Side-chain replacements in a minibinder against colicin

The starting design is a 64-residue minibinder with three helices: VEYKHTSGQVKRNLRAAREVIERNRGKSPAAVLEIIRRGLLSKEEFEDLLPEILEAIEEVYRAQ

Its target is a colicin from Enterobacteriaceae, possibly a single domain of the protein: MGGDAPAGYDQVMDNKGLLIAGASIVAGVVLGRMRFPDLESFEHFGARGAVSGRPFNPDLAGGPIENLTIDGVTINREGIAIVEKHISRFDHDPANDVMISRLKKIANKELLPEKYDLNYYTHECREYQRYCNLGWETGEPNGLDGYELWNNAHTATLEDFKIKDTDLFHPDAKK

In silico complex, binder last:
Amino acid sequence: MGGDAPAGYDQVMDNKGLLIAGASIVAGVVLGRMRFPDLESFEHFGARGAVSGRPFNPDLAGGPIENLTIDGVTINREGIAIVEKHISRFDHDPANDVMISRLKKIANKELLPEKYDLNYYTHECREYQRYCNLGWETGEPNGLDGYELWNNAHTATLEDFKIKDTDLFHPDAKK
Amino acid sequence: VEYKHTSGQVKRNLRAAREVIERNRGKSPAAVLEIIRRGLLSKEEFEDLLPEILEAIEEVYRAQ
């Protein structure tokens, strides 16, 4: 018998409605030590972004989801500064270097904007607004609290523009 | 070759998953996996990262 549990695991998880974990999580975690509000809050009672599929807490997203568009957006130096400020709080990701370089060339008319550039630019600017609304103009909490802050703002921002995670970075940034 | 996600996106998700695993090590691996599937990641992210998540579960539970 081989040790390839993943396949059988998926089937059990999907077909039987393995509610045991969900019920146990709510009951078993309530009184435990919490680095974030609680695991129940983390699950958000099944709230997921309609476009992204990501679980999140819309009450902690830095404001309601709105119906925003990339149409007519111009990439400029002021917005790029906001993007740079926002991403500086995260661990270094070479993909951000690629995107910032592209955005600066676009603002200088050295490169024509592509859809991915507009997606990234608007997303990071809007996500920054959500962080500010949550009291985090700079920085972030440690550990899972930081992940939760990011996830709630990020997911709501994906829903604002109806853009998937996979469409946020130019393909050149994903090499 | 074009990847769906940046390496930074992958690392962020795996770090969060690892912490969830560690906080729930008293539960069965199936229960912990369901927590991550339902509460942490999109379906696509979960499917893409499943091998790494299972490896992390094995590592954390073996260290008990």

Every structure and outcome here is computed from a model of the interface, not measured.

The binder's first helix lays R12, A16, E19, V20 and R23 across a patch formed by target F42, L144, Y147 and W150. Binder N13 hydrogen-bonds to target Y147, and binder R15 pairs with target D91. In the opening loop, Y3 rests on target K174 and K175, while T6 meets target D93, A95 and F169. Further along, the backbone of binder R37, R38 and L41 hydrogen-bonds to target R48. Binder S42 lies against target G53 and R54, and binder E45 forms a salt bridge with that same arginine.

1. What happens when the binder takes E2R and L41G together? The mutant is a far poorer predicted binder, and the starting design remains the current lead. Binder E2 only grazes the target, whereas L41 bonds through its backbone to target R48. Glycine might loosen that loop, but the mutant has no reliable placement, and neither replacement is tested alone.

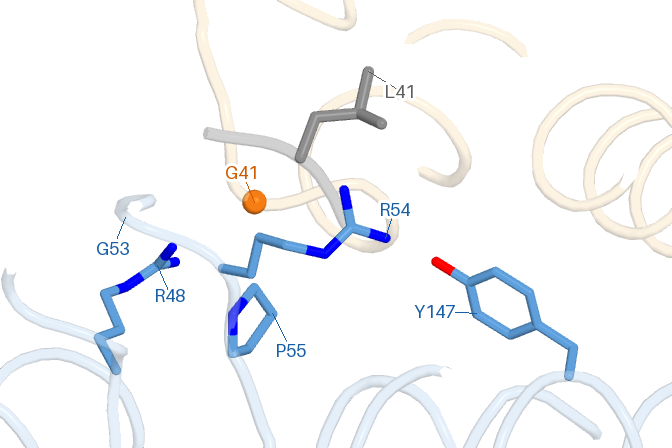
Binder L41G is shown near target R48, R54 and Y147, with the old side chain gray, the new one orange and target residues blue. Here and below, any dashes link polar atoms that lie close in one sampled model; the description keeps to bonds found in a majority of the models.

2. How does the design fare with H5Y and E52D? It is a better predicted binder and becomes the current lead. In the opening loop, tyrosine settles against target T166, which histidine only brushed, while position 52 in the third helix makes no lasting contact either way. The binder shifts, bringing its K4 onto target T166 and bonding its Q9 to the backbone of target D165, though hydrogen bonds to target D93 and Y147 are lost. The larger ring plausibly helps, but its effect cannot be separated from that of E52D.

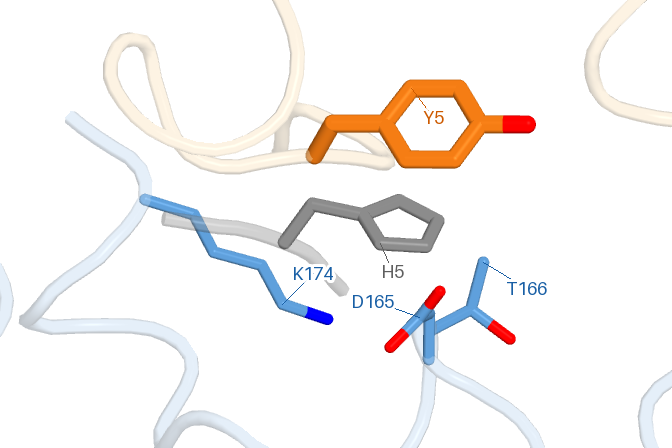
Binder H5Y is shown beside target D165, T166 and K174.

3. What do K4E and A16M do? They give a poorer predicted binder and are dropped. Binder position 4 trades its packing on target T166 for a backbone hydrogen bond to target K174. In the first helix, methionine reaches target F36 and L144 as well as Y147. The wider contact brings no net benefit, perhaps because a longer side chain disturbs how the helix sits.

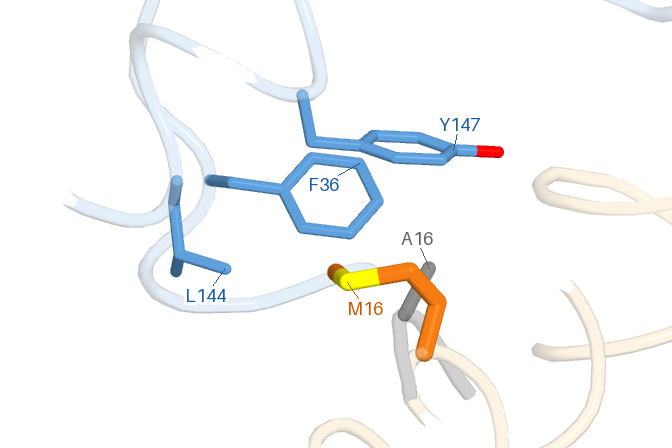
Binder A16M appears among target F36, L144 and Y147.

4. What about R12K with E45S? This is a much poorer predicted binder, with no dependable pose. In the current lead, R12 lies on target Y147 and W150, and E45 pairs with target R54. Lysine lacks arginine's flat end, which suits aromatic rings, and serine cannot form a salt bridge, so either loss could matter.

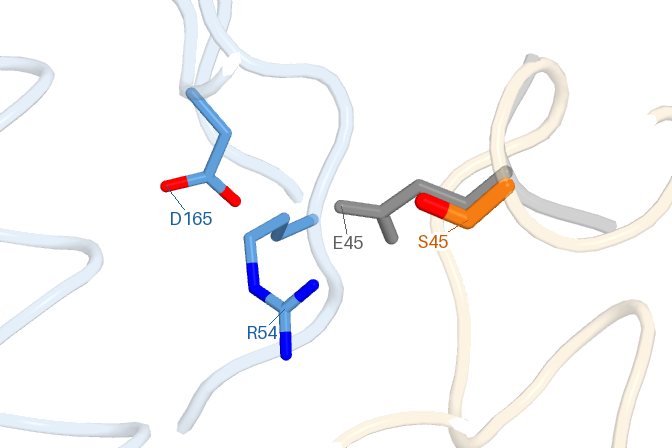
Binder E45S, laid onto the earlier pose, is shown with target R54 and D165.

5. Where do Y3D and E44W leave the design? It is about as good a predicted binder as before, and the current lead stays. Aspartate gives up the tyrosine's packing on target K174 and K175, while tryptophan in the third helix finds target G53 and K164. A loss and a gain may cancel, although contacts elsewhere also rearrange.

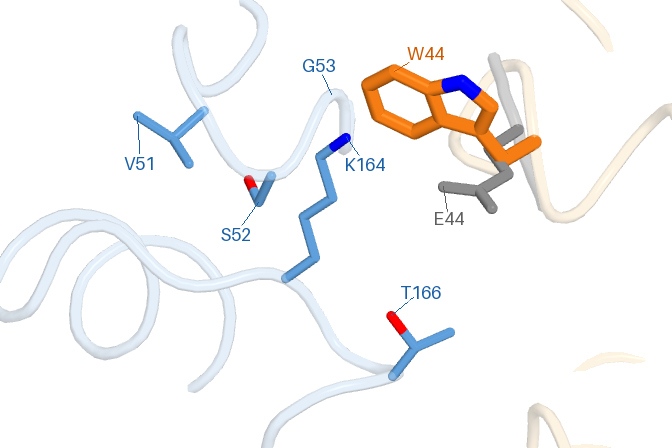
Binder E44W is drawn with target G53, K164 and T166.

6. What comes of A30I and G39A, both in the second helix? A far poorer predicted binder results, one that cannot be placed with confidence. Binder A30 only skims target F36, and binder G39 only skims target P55. Such light contacts do not explain the drop.

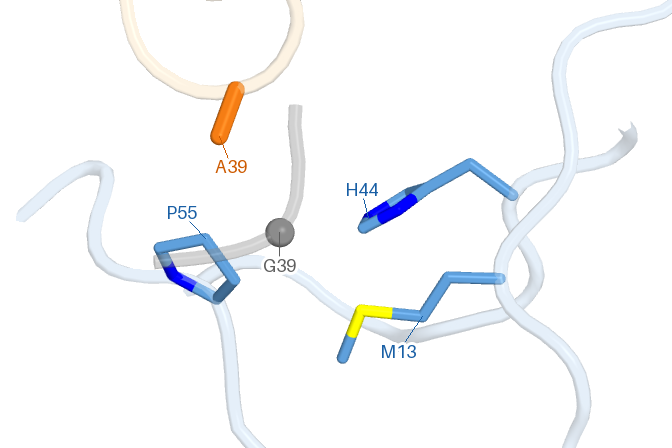
Binder G39A, overlaid on the earlier pose, appears near target M13, H44 and P55.

7. How does G39D do on its own? The mutant is neither a better nor a poorer predicted binder, and is not kept. Aspartate merely brushes target H44 and P55. The position can evidently take a side chain, which casts some suspicion on A30I in the previous mutant without settling the matter.

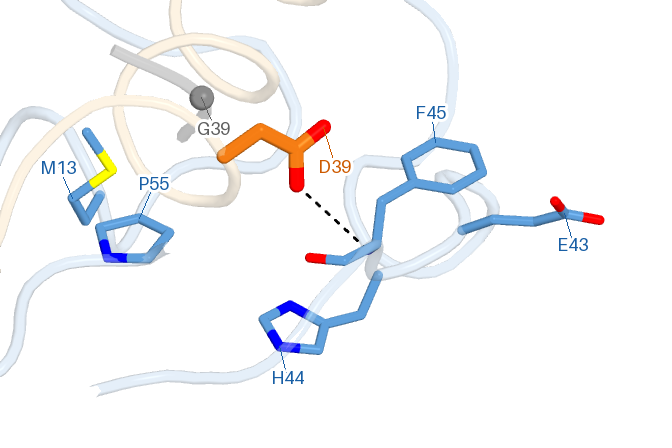
Binder G39D is shown near target H44, F45 and P55.

8. What is the effect of E2V? The result is a comparable predicted binder, so the current lead stands. Glutamate and valine both only graze target P171. Although the pose shifts, the charge at this end of the binder seems to matter little.

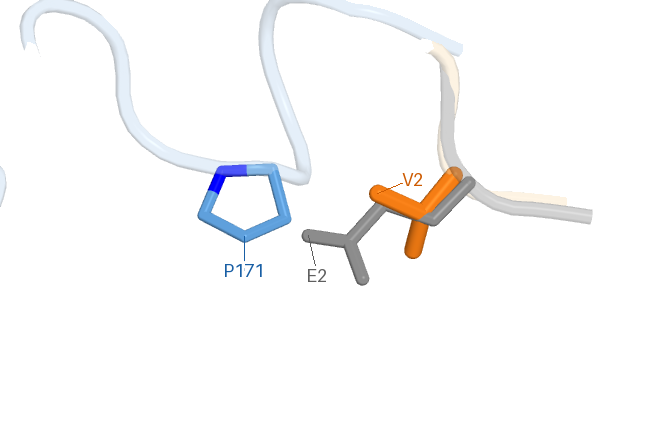
Binder E2V appears beside target P171, with the old binder laid onto the new pose.

9. What if T6M is combined with R23Y? The design becomes a much poorer predicted binder and has no trustworthy pose. In the current lead, the small T6 fits against target A95 and F169, and R23 lies on target L144. A long methionine or a rigid ring may fit these places badly, but the pair does not reveal which.

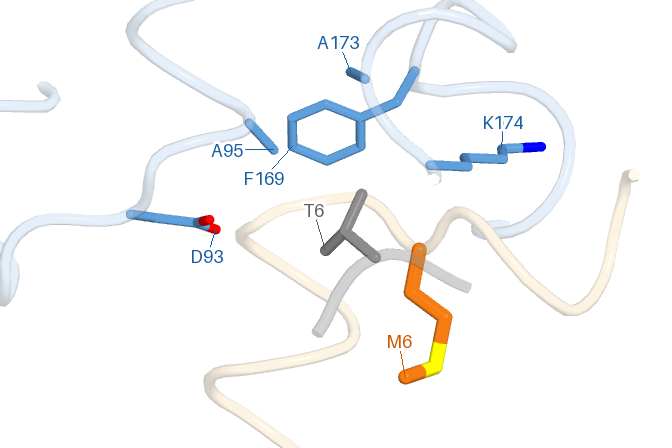
Binder T6M, set onto the earlier pose, is drawn with target D93, A95 and F169.

10. How do N13V and L41P turn out? They make a far poorer predicted binder, which sits in a different pose. Binder position 13 has only glancing contact before and after. Proline at 41 lies against target F45, Y147 and N151, but the backbone hydrogen bond to target R48 is gone. Proline restricts the backbone and may reshape this loop, though valine could also unsettle the first helix.

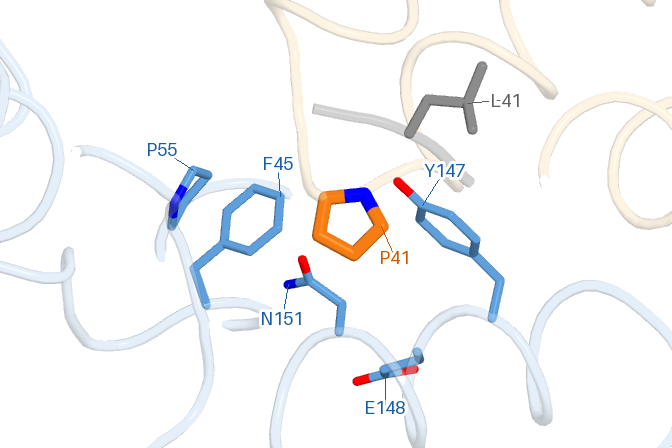
Binder L41P is shown with target F45, Y147 and N151, the old binder laid onto the new pose.

11. What follows from Y3Q and R12E? This mutant is a far poorer predicted binder, and no convincing complex emerges. It removes the ring that rests on target K174 and K175, and reverses the charge facing target Y147 and W150. Since losing binder Y3 is tolerated in mutant 5, R12E is the likelier cause, though it is not isolated.

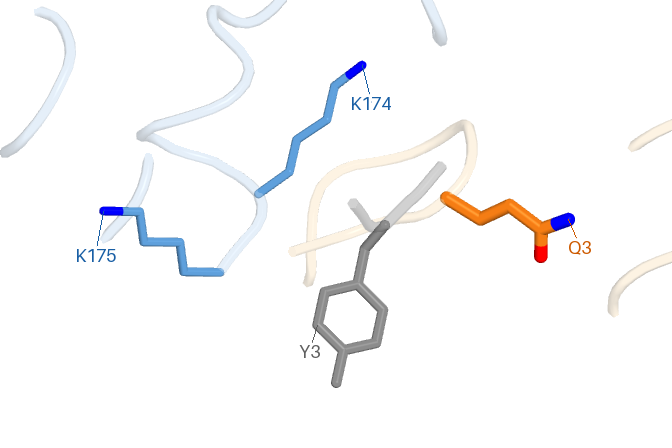
Binder Y3Q, superimposed on the earlier pose, appears with target K174 and K175.

12. How does the opening loop take K4W? The mutant is a poorer predicted binder, so lysine stays. Tryptophan lies on target T166 just as lysine does, and its bulk finds no new partner. The binder shifts, regaining hydrogen bonds to target D93 and Y147 but losing the one to target D165 and some packing on target R54. This mixed exchange offers no clear explanation.

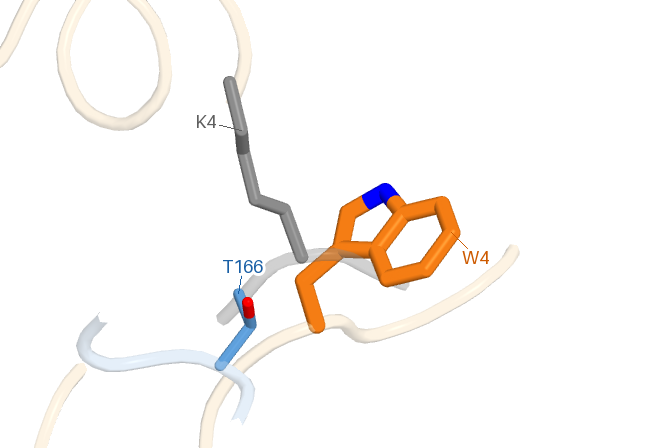
Binder K4W is shown against target T166.

13. What does L54S do in the third helix? It leaves a roughly equal predicted binder and is not carried forward. Neither leucine nor serine holds a steady contact with the target, which probably explains why the change in polarity counts for so little.

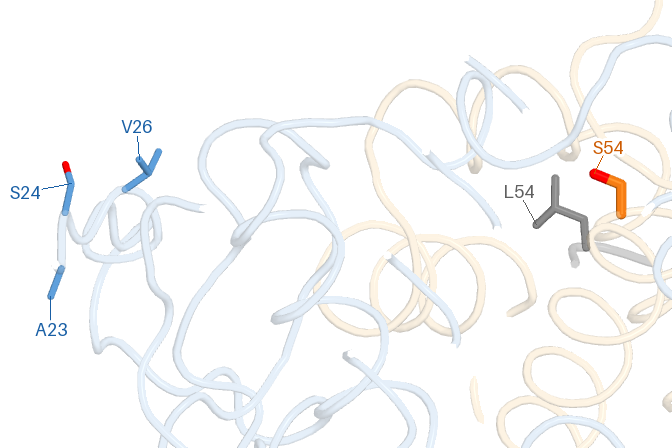
Binder L54S is drawn with target A23, S24 and V26.

14. What happens with S42T? The mutant is a better predicted binder and takes over as the current lead. In the loop before the third helix, threonine keeps serine's contacts with target G53 and R54 and adds a methyl group. As the pose shifts, binder T6 regains its hydrogen bond to target D93, and binder E19 and V20 settle on target G143 and L144. Binder Q9 loses its bond to target D165, and binder E45 its packing on target R54. The branched side chain may steady the loop and so reseat the first helix.

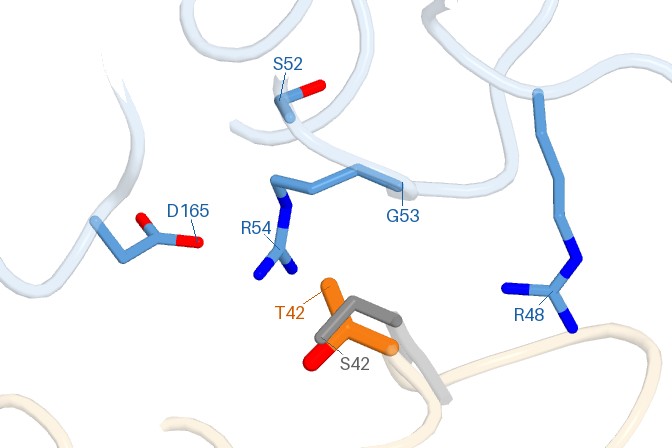
Binder S42T appears among target R48, G53, R54 and D165.

15. How do A16L and R37K fare together? The pair yields a much poorer predicted binder. Lysine preserves the backbone bond to target R48. Leucine adds contact with target F36, but binder R12 comes off target Y147, and the opening loop loses contacts with target T166 and D93. As with A16M, bulk at 16 may displace the helix, though neither replacement is tested alone.

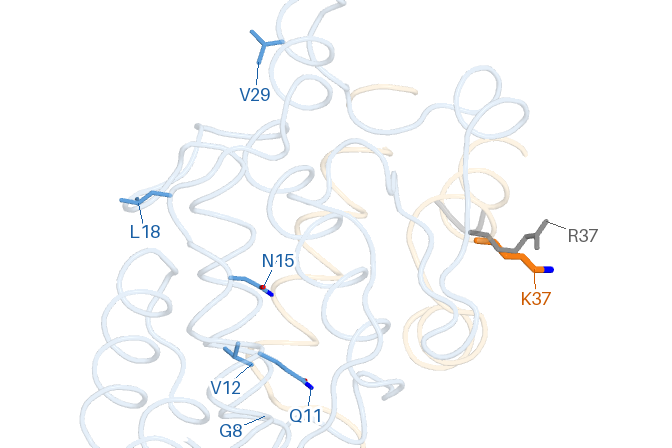
Binder R37K is shown with target Q11, N15, L18 and V29.

16. What results from Y3W with T42S? A poorer predicted binder does, and the current lead keeps Y3 and T42. Tryptophan lies across target K174 and K175, replacing a backbone hydrogen bond to target K174. Serine still meets target G53 and R54, but binder T6 and E19 lose their hydrogen bonds to target D93 and L144. This partly undoes the changes seen with S42T, so the return to serine may be explanation enough.

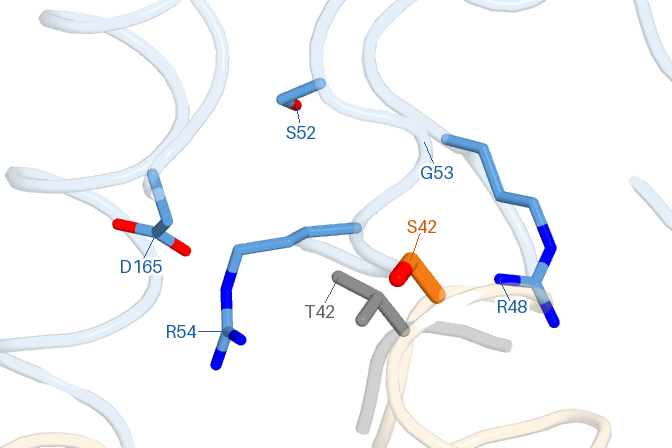
Binder T42S is drawn among target R48, G53, R54 and D165.

17. What does G39I bring? It gives much the same predicted binder and is not adopted. Isoleucine reaches target F42, a natural partner for a hydrophobic side chain, but binder Y5 slips off target T166. The two changes may offset each other.

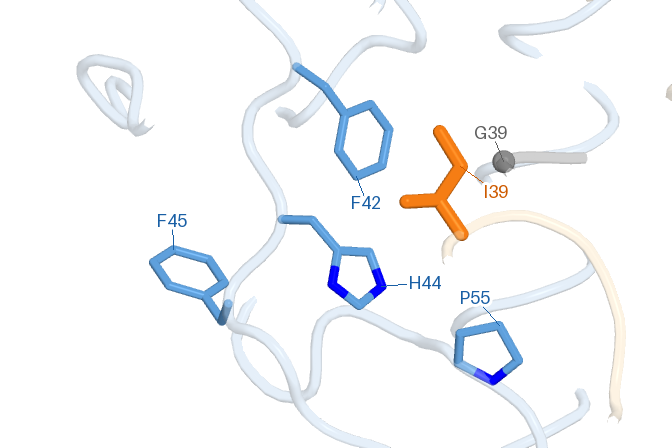
Binder G39I appears with target F42, H44, F45 and P55.

18. How does G39N do alongside T42D? The mutant is a far poorer predicted binder. Asparagine rests on target F42. Aspartate still touches target G53 and R54 but puts a negative charge near target D165, and the shifted pose brings binder R37 close to the likewise positive target R48. Because single replacements at 39 make little difference, repulsion at 42 is the more plausible cause.

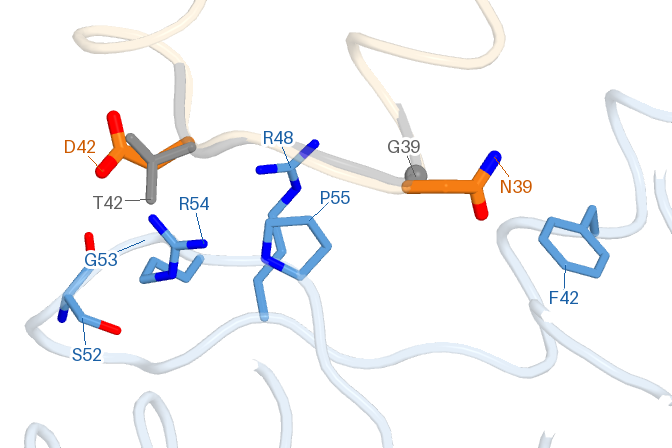
Binder T42D and G39N are shown with target F42, R48, G53 and R54, the old binder laid onto the new pose.

The best design overall is mutant 14, which carries H5Y, S42T and E52D. It is a far better predicted binder than the starting design, and its interface is modelled with confidence.

Its sequence is: VEYKYTSGQVKRNLRAAREVIERNRGKSPAAVLEIIRRGLLTKEEFEDLLPDILEAIEEVYRAQ

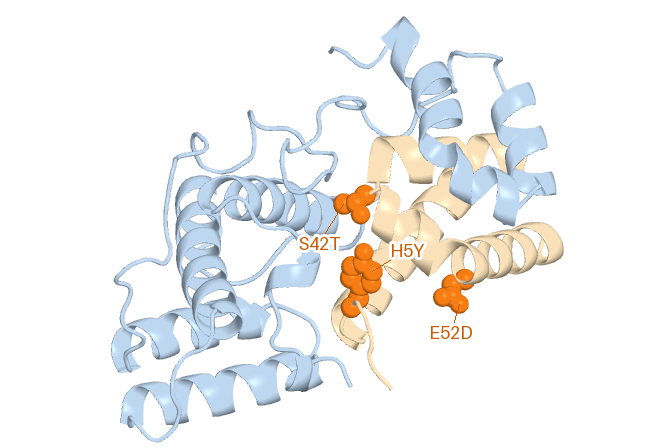
The whole final complex shows the target in pale blue and the binder in pale orange, with side chains that differ from the start as orange spheres.

What, then, does this target want from a binder? The predictions favor a first helix lying closely along target L144, Y147 and W150. That appears to call for arginine at binder position 12 against the aromatic rings and a small alanine at 16, with binder E19, V20 and R23 covering target L144 and binder R15 pairing with target D91. In the opening loop, they favor lysine at 4 and tyrosine at 5 against target T166, and a compact threonine at 6 beside target D93 and F169.

Around target R48 and R54, the predictions favor backbone hydrogen bonds from binder positions 37, 38 and 41, an acidic side chain at 45, and a small, neutral threonine at 42, the only gain traced to a single replacement. They count against tryptophan at 4. On the less certain evidence of paired replacements, they also count against bulk at 16, losing the arginine at 12, glycine or proline at 41, and a negative charge at 42 next to target D165.